Recognition of a helical surface on a DUF1492 protein by a minibinder

A protein surface that mixes hydrocarbon with charge poses two problems at once. A partner must cover the nonpolar side chains closely enough to displace water, while leaving nearby polar groups solvated or suitably paired. The helical site on the target, a DUF1492 domain-containing protein, was such a surface, and its partner was a 70-residue minibinder.

Target sequence: MTKKELQRIYLLDLRISADIKELEKLNSLKYSIRSPSDFGEKVQSSVRNDNDLIEKIVDLETKINRNISELINLREDYKKKISDVDEEYGILLNLRYIQCLKWHEIAKIMHRSVEMIYKMHGKALNLIKDL

Starting binder sequence: LNELIMALLAEYLKMPNASPKRKKFARRVYDALENGENPSPKDLYRAVKYAFRFLGGSGEAEEEEEEEEQ

Modelled complex:
Amino acid sequence: MTKKELQRIYLLDLRISADIKELEKLNSLKYSIRSPSDFGEKVQSSVRNDNDLIEKIVDLETKINRNISELINLREDYKKKISDVDEEYGILLNLRYIQCLKWHEIAKIMHRSVEMIYKMHGKALNLIKDL
Amino acid sequence: LNELIMALLAEYLKMPNASPKRKKFARRVYDALENGENPSPKDLYRAVKYAFRFLGGSGEAEEEEEEEEQ
């Protein structure tokens, strides 16, 4: 099992986060269109965007939901694969690649220095290579 | 989709040591899905992330830092 395979979950999580931010942007535009309390200026620009904007929102929501489902499935698959790793190293891999935490968050949870977490990470990757 | 998320959240909600605040949010999402409603993708993702952090970890006490990101 390689570092790149583990990073697939982490990268998918970043994609979901970015797409949710884009969805919030599109929804903000949608709410401007739906609220007639924004008087005057939005009438002209928002008319053109009604159909295209709604379609973009639906498409992006569908994409995010599919990616959330894939994230859950990948998590379950990799959780099973790393469950046999020594408890402390298995916890680190889970926090990093399954829960997608940053290194300093992992260090806080595990009560270790960031430097120690980096050393443990290198050992953990070597342990899973023998799988 | 909804069955996969509901199964994850059900596992999370039965844990006695999880943050009550996060469990309350996750329960709202779970109930909405059970009732055939469509929670926002943001809410789905947030509830899923809460469950991931707790169920994947060793049950560390959760901190109340959520109010700032609103």

All structures and effects on binding described here were computed predictions, not laboratory measurements.

In the starting model, the binder's third helix laid Pro41, Tyr45, Val48 and Phe52 along a patch of target isoleucines and leucines, while its Lys42 and Lys49 formed salt bridges with target Glu24 and Asp13. Its first helix added Leu4, Ile5 and Leu8 around target Ile68, Ser69 and Ile72. A script chose the replacements, and each mutant was built from and compared with the working design, the best so far. Only improvements were carried forward.

L44F: predicted binding deteriorated relative to the working design. Leu44, on the binder's third helix, had only grazed target Asn65 and Ile68. Phenylalanine packed against both, but binder Leu1 lost its contacts with target Asn65 and Ser69, suggesting that the ring crowded the binder's N-terminus.

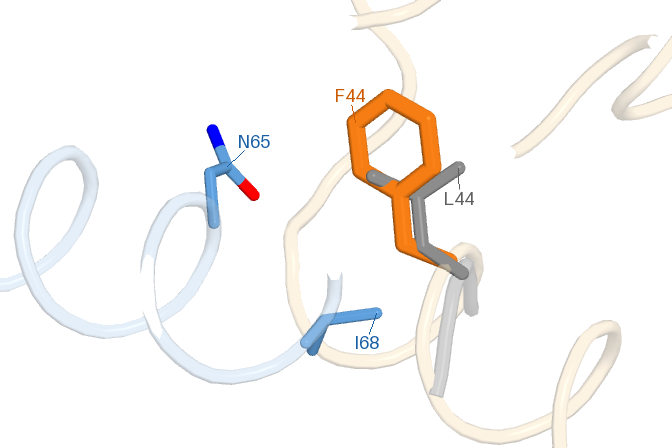
L44F, with the old side chain in gray, the new one in orange, and target Asn65 and Ile68 in blue. In every panel, a dashed line is a polar contact in that particular model; the description keeps to bonds found in a majority of the models.

I5L/R53Q appeared to have little effect on modelled binding. In the binder, position 5 traded packing on target Ile68 for a glancing contact with Ile72, and third-helix Gln53 settled against target Gln99, which arginine had only brushed. Target Ile68 also lost binder Tyr45 but gained Leu1, so the changes may have balanced.

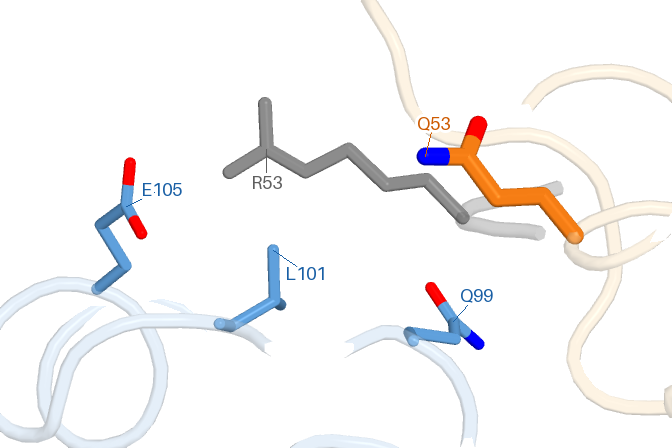
R53Q beside target Gln99, Leu101 and Glu105.

Introducing L1I/Y45W gave steady predicted binding. At the binder's N-terminus, Ile1 kept target Asn65 but lost Ser69. Binder Trp45 retained tyrosine's hydrogen bond to target Ser17, lost the one to Asp13 and extended its packing to Leu71. The broader ring may have compensated for the missing bond.

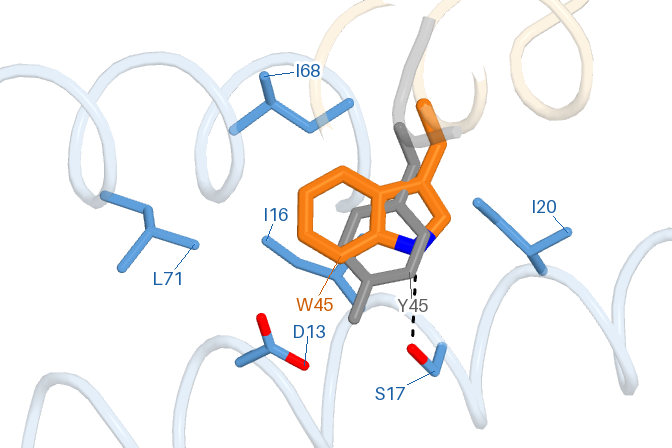
Y45W among target Asp13, Ile16, Ser17, Ile20, Ile68 and Leu71.

For the F52D mutant, binding was expected to decrease. Binder Phe52 had lain against target Leu71, Ile72 and Arg75, whereas aspartate reached only Arg75, forming a salt bridge. The ion pair probably did not repay the cost of placing a carboxylate in largely nonpolar surroundings.

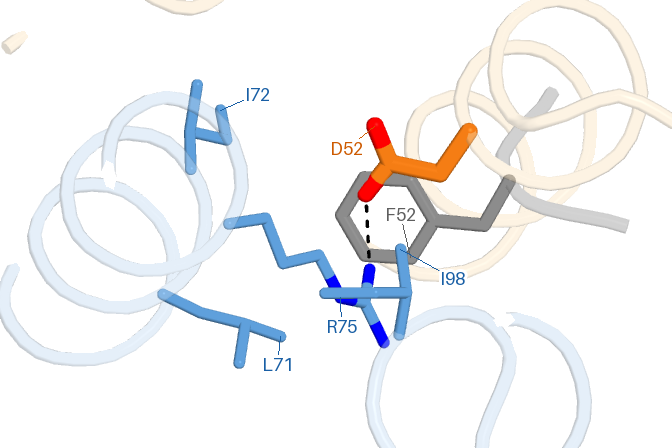
F52D with target Leu71, Ile72, Arg75 and Ile98.

Y45V/F52L: predicted binding deteriorated sharply. Binder Tyr45 had hydrogen-bonded to target Asp13 and Ser17 and covered Ile16, Ile20 and Ile68, with binder Phe52 covering the adjoining patch. The mutant could not be placed reliably on the target, so its contacts were unknown. Losing both rings plausibly removed too much packing surface, but neither replacement could be blamed individually.

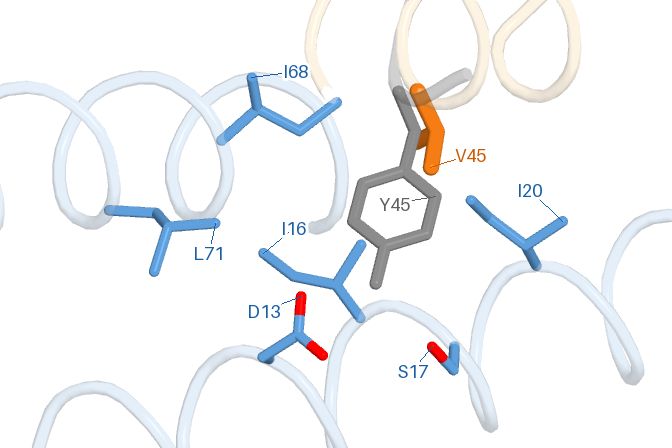
Y45V superimposed on the earlier design's pose, among target Asp13, Ile16, Ser17, Ile20, Ile68 and Leu71.

K42Y/L44N appeared to leave computed binding unchanged. Binder Tyr42 still touched target Ile20 but lacked lysine's salt bridge to Glu24. Binder Asn44 turned a marginal contact with target Asn65 into a hydrogen bond. Either gain offset loss, or neither mattered much.

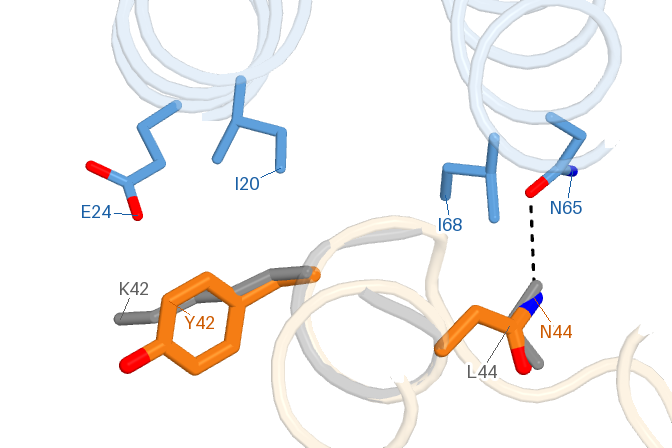
K42Y/L44N with target Ile20, Glu24, Asn65 and Ile68.

With E60Q introduced, predicted binding was steady. Position 60 lay in the binder's acidic C-terminal tail and made no lasting target contact, with or without its charge.

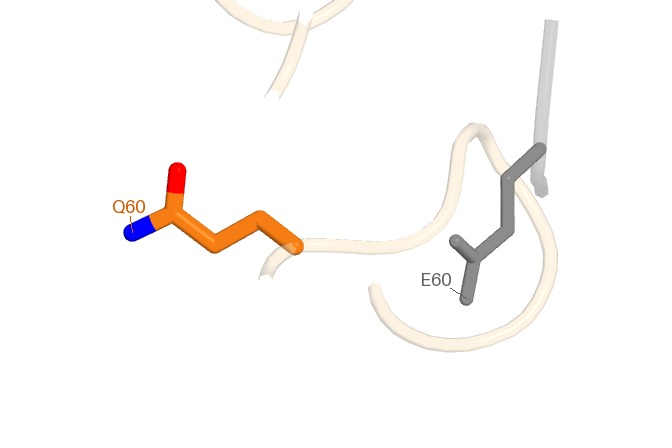
E60Q, with the old binder superimposed on the new pose and no target residue near enough to draw.

In the F52I mutant, binding was expected to stay level with the working design. Isoleucine gave up the ring's contacts with target Leu71 and Ile72, kept Arg75 and reached Ile98. A different nonpolar side chain could apparently find comparable packing here.

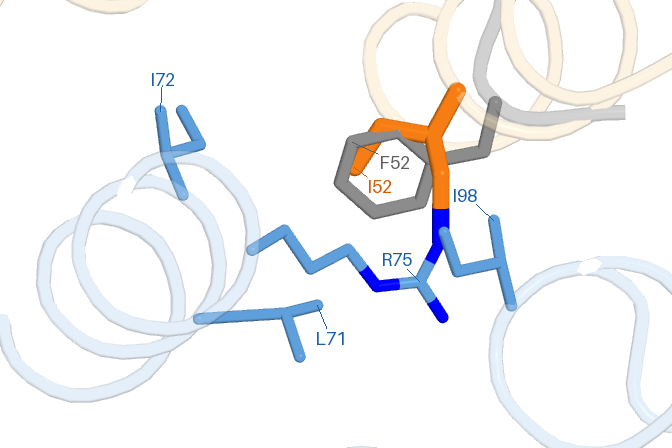
F52I with target Leu71, Ile72, Arg75 and Ile98.

E60A: modelled binding held steady. Trimming this tail side chain to a methyl group removed no stable interaction with the target and created none.

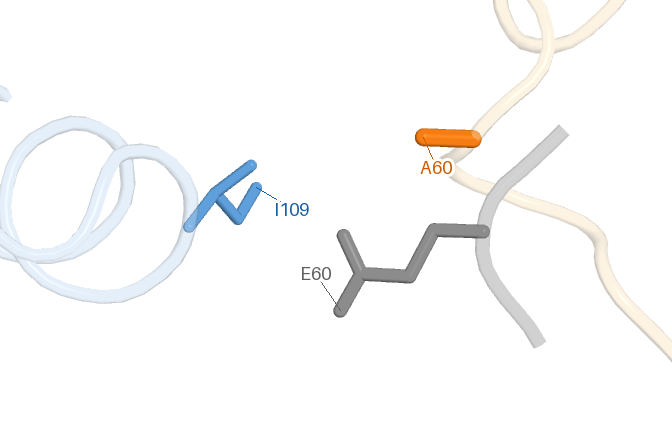
E60A with target Ile109.

F52Y/E60D appeared to impair predicted binding. Binder Tyr52 kept target Leu71 and Arg75 but lost Ile72, and the salt bridge from binder Lys49 to target Asp13 disappeared. Since the binder's Asp60 had no steady contact, the added hydroxyl was the likelier cause, although it was not tested alone.

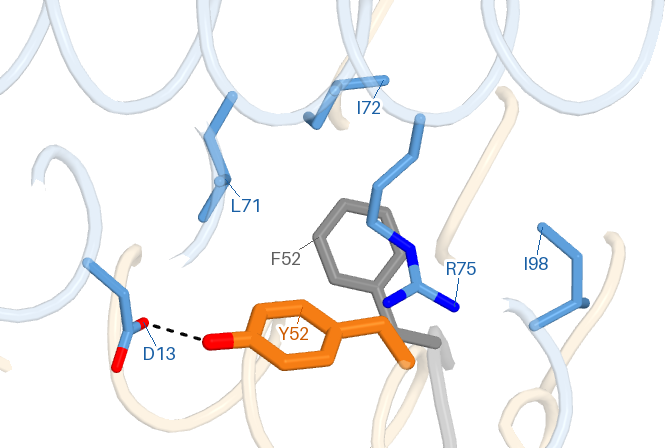
F52Y with target Asp13, Leu71, Ile72, Arg75 and Ile98.

Introducing I5L alone left predicted binding about the same. This first-helix side chain moved from target Ile68 to Ile72, and Ile68 again exchanged binder Tyr45 for Leu1. One set of hydrocarbon contacts seemed to substitute for another.

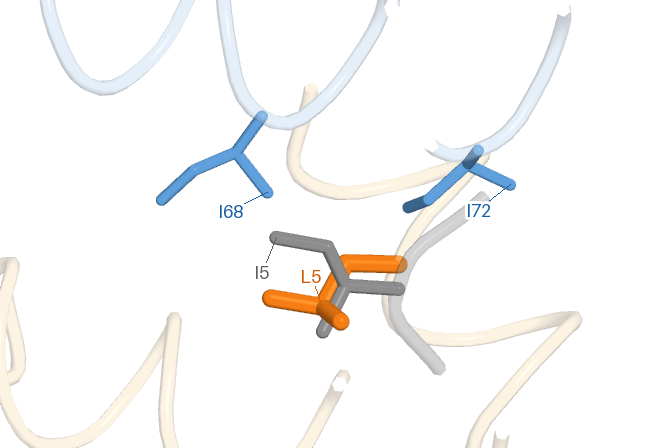
I5L beside target Ile68 and Ile72.

For R53L/E60D, binding was expected to remain level. Binder Leu53 skimmed target Gln99 as arginine had, and the tail replacement engaged nothing. The positive charge at position 53 therefore seemed dispensable.

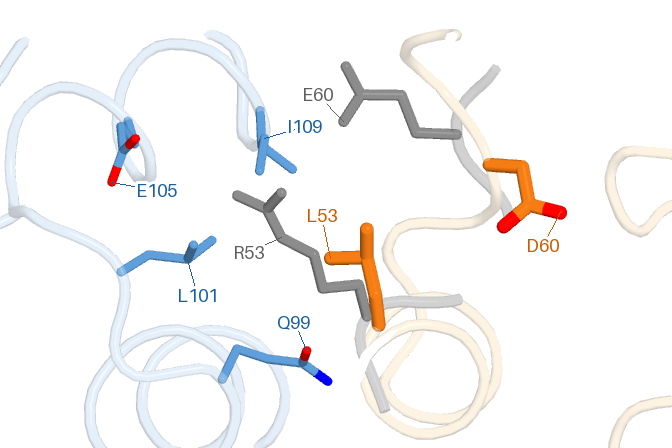
R53L/E60D with target Gln99, Leu101, Glu105 and Ile109.

R53K/L55V: computed binding held steady. Both conservative replacements lay near the end of the binder's third helix. Its Lys53 still brushed target Gln99, and its Val55 grazed target Lys79 but no longer Arg75. Such faint contacts probably contributed little.

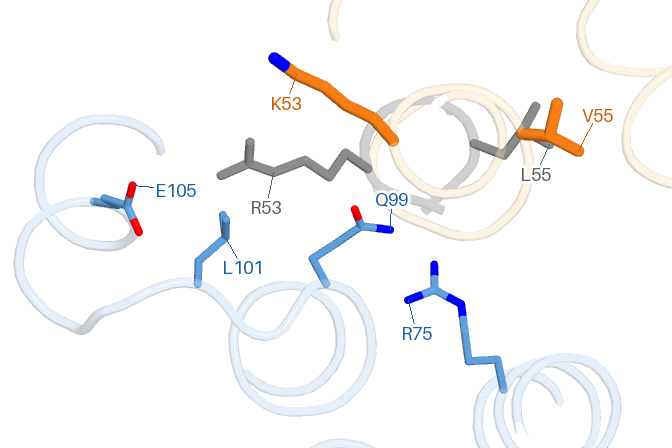
R53K/L55V with target Arg75, Gln99, Leu101 and Glu105.

P41E appeared to impair modelled binding severely. Binder Pro41 had nestled against target Leu23, Glu61 and Ile64, and no dependable arrangement emerged for the mutant. Glutamate would plausibly have put a negative charge beside both hydrocarbon and another carboxylate, while also sacrificing proline's backbone rigidity.

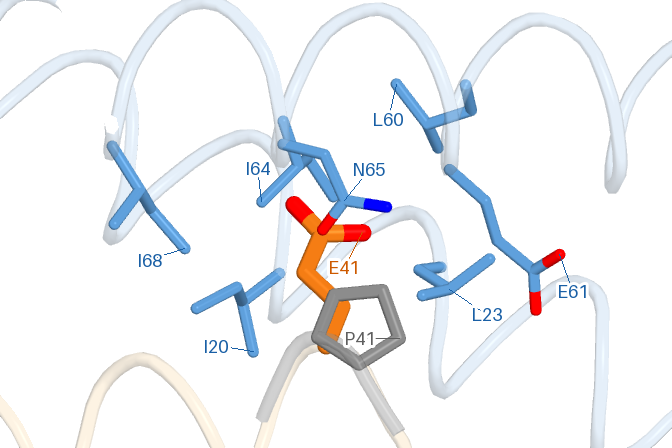
P41E superimposed on the earlier design's pose, among target residues including Leu23, Glu61 and Ile64.

When E60N was introduced, predicted binding stayed much the same. Asparagine, like glutamate, found no regular partner from the tail. Binder Val48 gained a contact with target Ile68, without evident benefit.

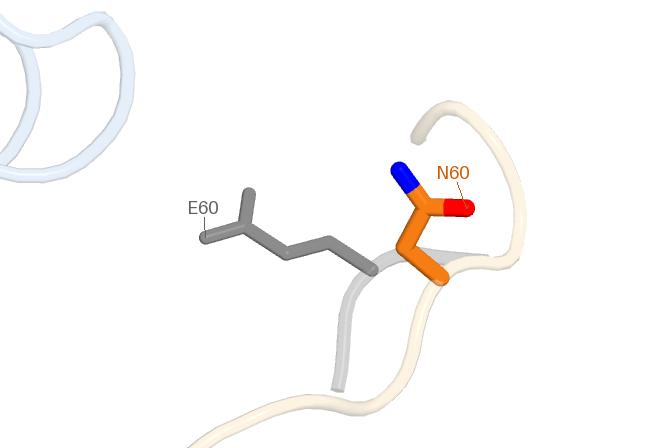
E60N, with the old binder superimposed on the new pose and no target residue within drawing range.

In the L8Y mutant, binding was expected to increase greatly. Leu8, on the binder's first helix, had packed against target Ile72, and tyrosine preserved that contact while extending to Glu76. Elsewhere, binder Val48 gained target Ile68 and binder Leu1 lost target Ser69. A long aromatic side chain with a polar tip probably suited this boundary between hydrocarbon and charge. The mutant became the working design.

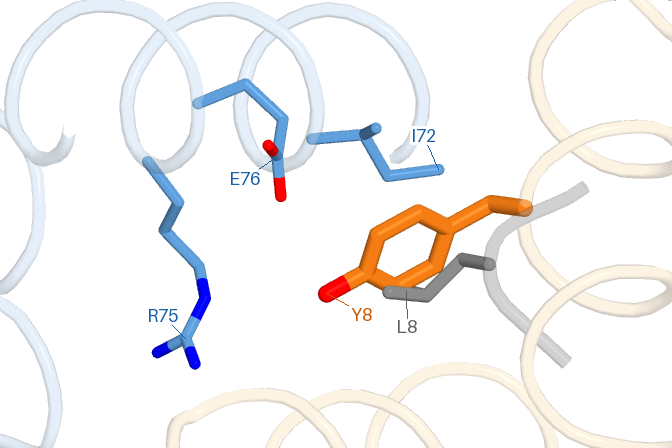
L8Y with target Ile72, Arg75 and Glu76.

I5T: predicted binding deteriorated relative to the new working design. Threonine hydrogen-bonded to target Ser69 and touched Ile72, but isoleucine's contact with Ile68 was lost, as was that of binder Leu4 with target Ser69. Because leucine had also left Ile68 without penalty, threonine's smaller size or polarity was the more plausible cause.

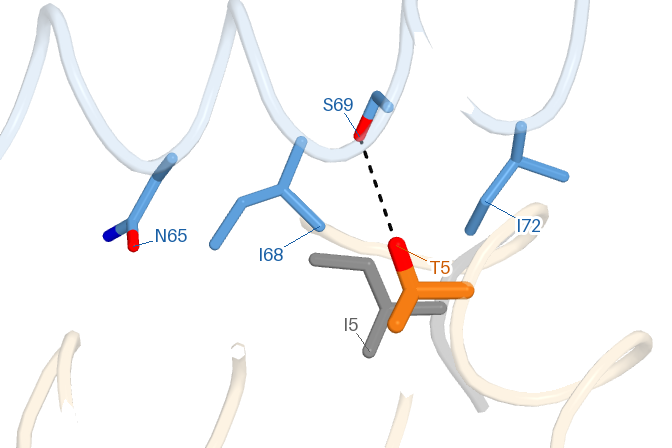
I5T with target Asn65, Ile68, Ser69 and Ile72.

L4V/E11R appeared to improve predicted binding. On the binder's first helix, Val4 maintained leucine's contacts with target Ser69 and Ile72. Binder Glu11 had lacked a steady partner, whereas Arg11 formed a salt bridge with target Glu76. The charge reversal offered a natural explanation, but the two replacements were never separated. Both were carried forward.

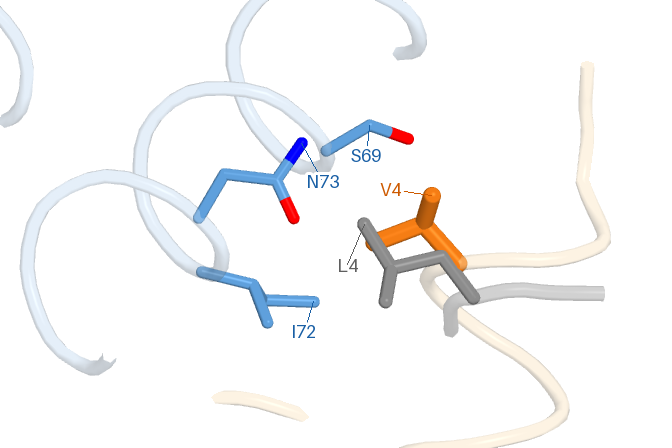
L4V with target Ser69, Ile72 and Asn73.

For E64R, binding was expected to stay level with the working design. Neither charge at this tail position made a persistent target contact. A new contact between binder Leu1 and target Arg66 brought no clear advantage, and the replacement was not kept.

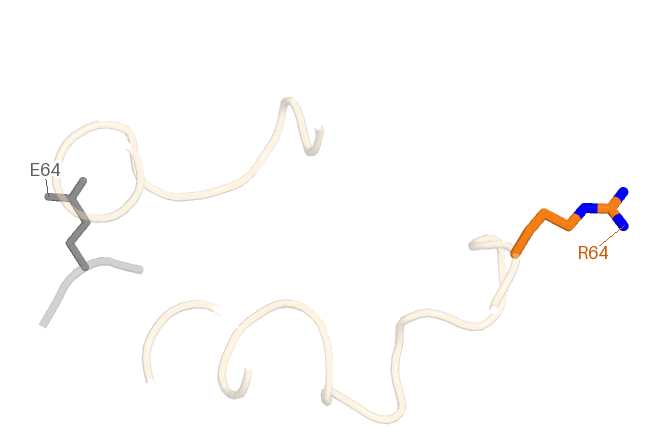
E64R, with the old binder superimposed on the new pose and no target residue close enough to show.

The best design overall carried L4V/L8Y/E11R. It was predicted to bind far better than the starting binder, and its interface was modelled with confidence.

Final binder sequence: LNEVIMAYLARYLKMPNASPKRKKFARRVYDALENGENPSPKDLYRAVKYAFRFLGGSGEAEEEEEEEEQ

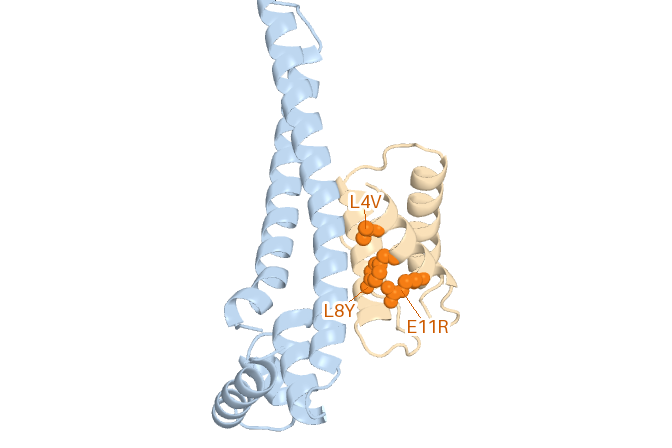
The final complex, with the target in pale blue, the binder in pale orange and the side chains changed by L4V/L8Y/E11R as orange spheres.

The predictions favored a binder that covered the target's hydrocarbon patch and met the acidic residues around it with complementary groups. On the binder's third helix, this meant proline at 41 against target Leu23 and Ile64, a large hydrogen-bonding aromatic at 45 near target Ser17, and a nonpolar phenylalanine or isoleucine at 52. Binder Val48 and the salt-bridging Lys49 completed this face, though neither was varied. On the first helix, the predictions favored aliphatic side chains at 4 and 5 and, most clearly, tyrosine at 8 spanning target Ile72 and Glu76. Arginine at 11, paired with that glutamate, was favored in company with valine at 4.

The choices to avoid, by the same predictions, were a carboxylate at binder position 41 or 52, a bulky ring at 44, a small polar residue at 5, shrinking 45 and 52 together, and probably a hydroxyl on the ring at 52. A new hydrogen bond or salt bridge did not rescue mutants that made position 5 or 52 polar, and the replacements tried at 53, at 55 and in the tail offered no predicted gain.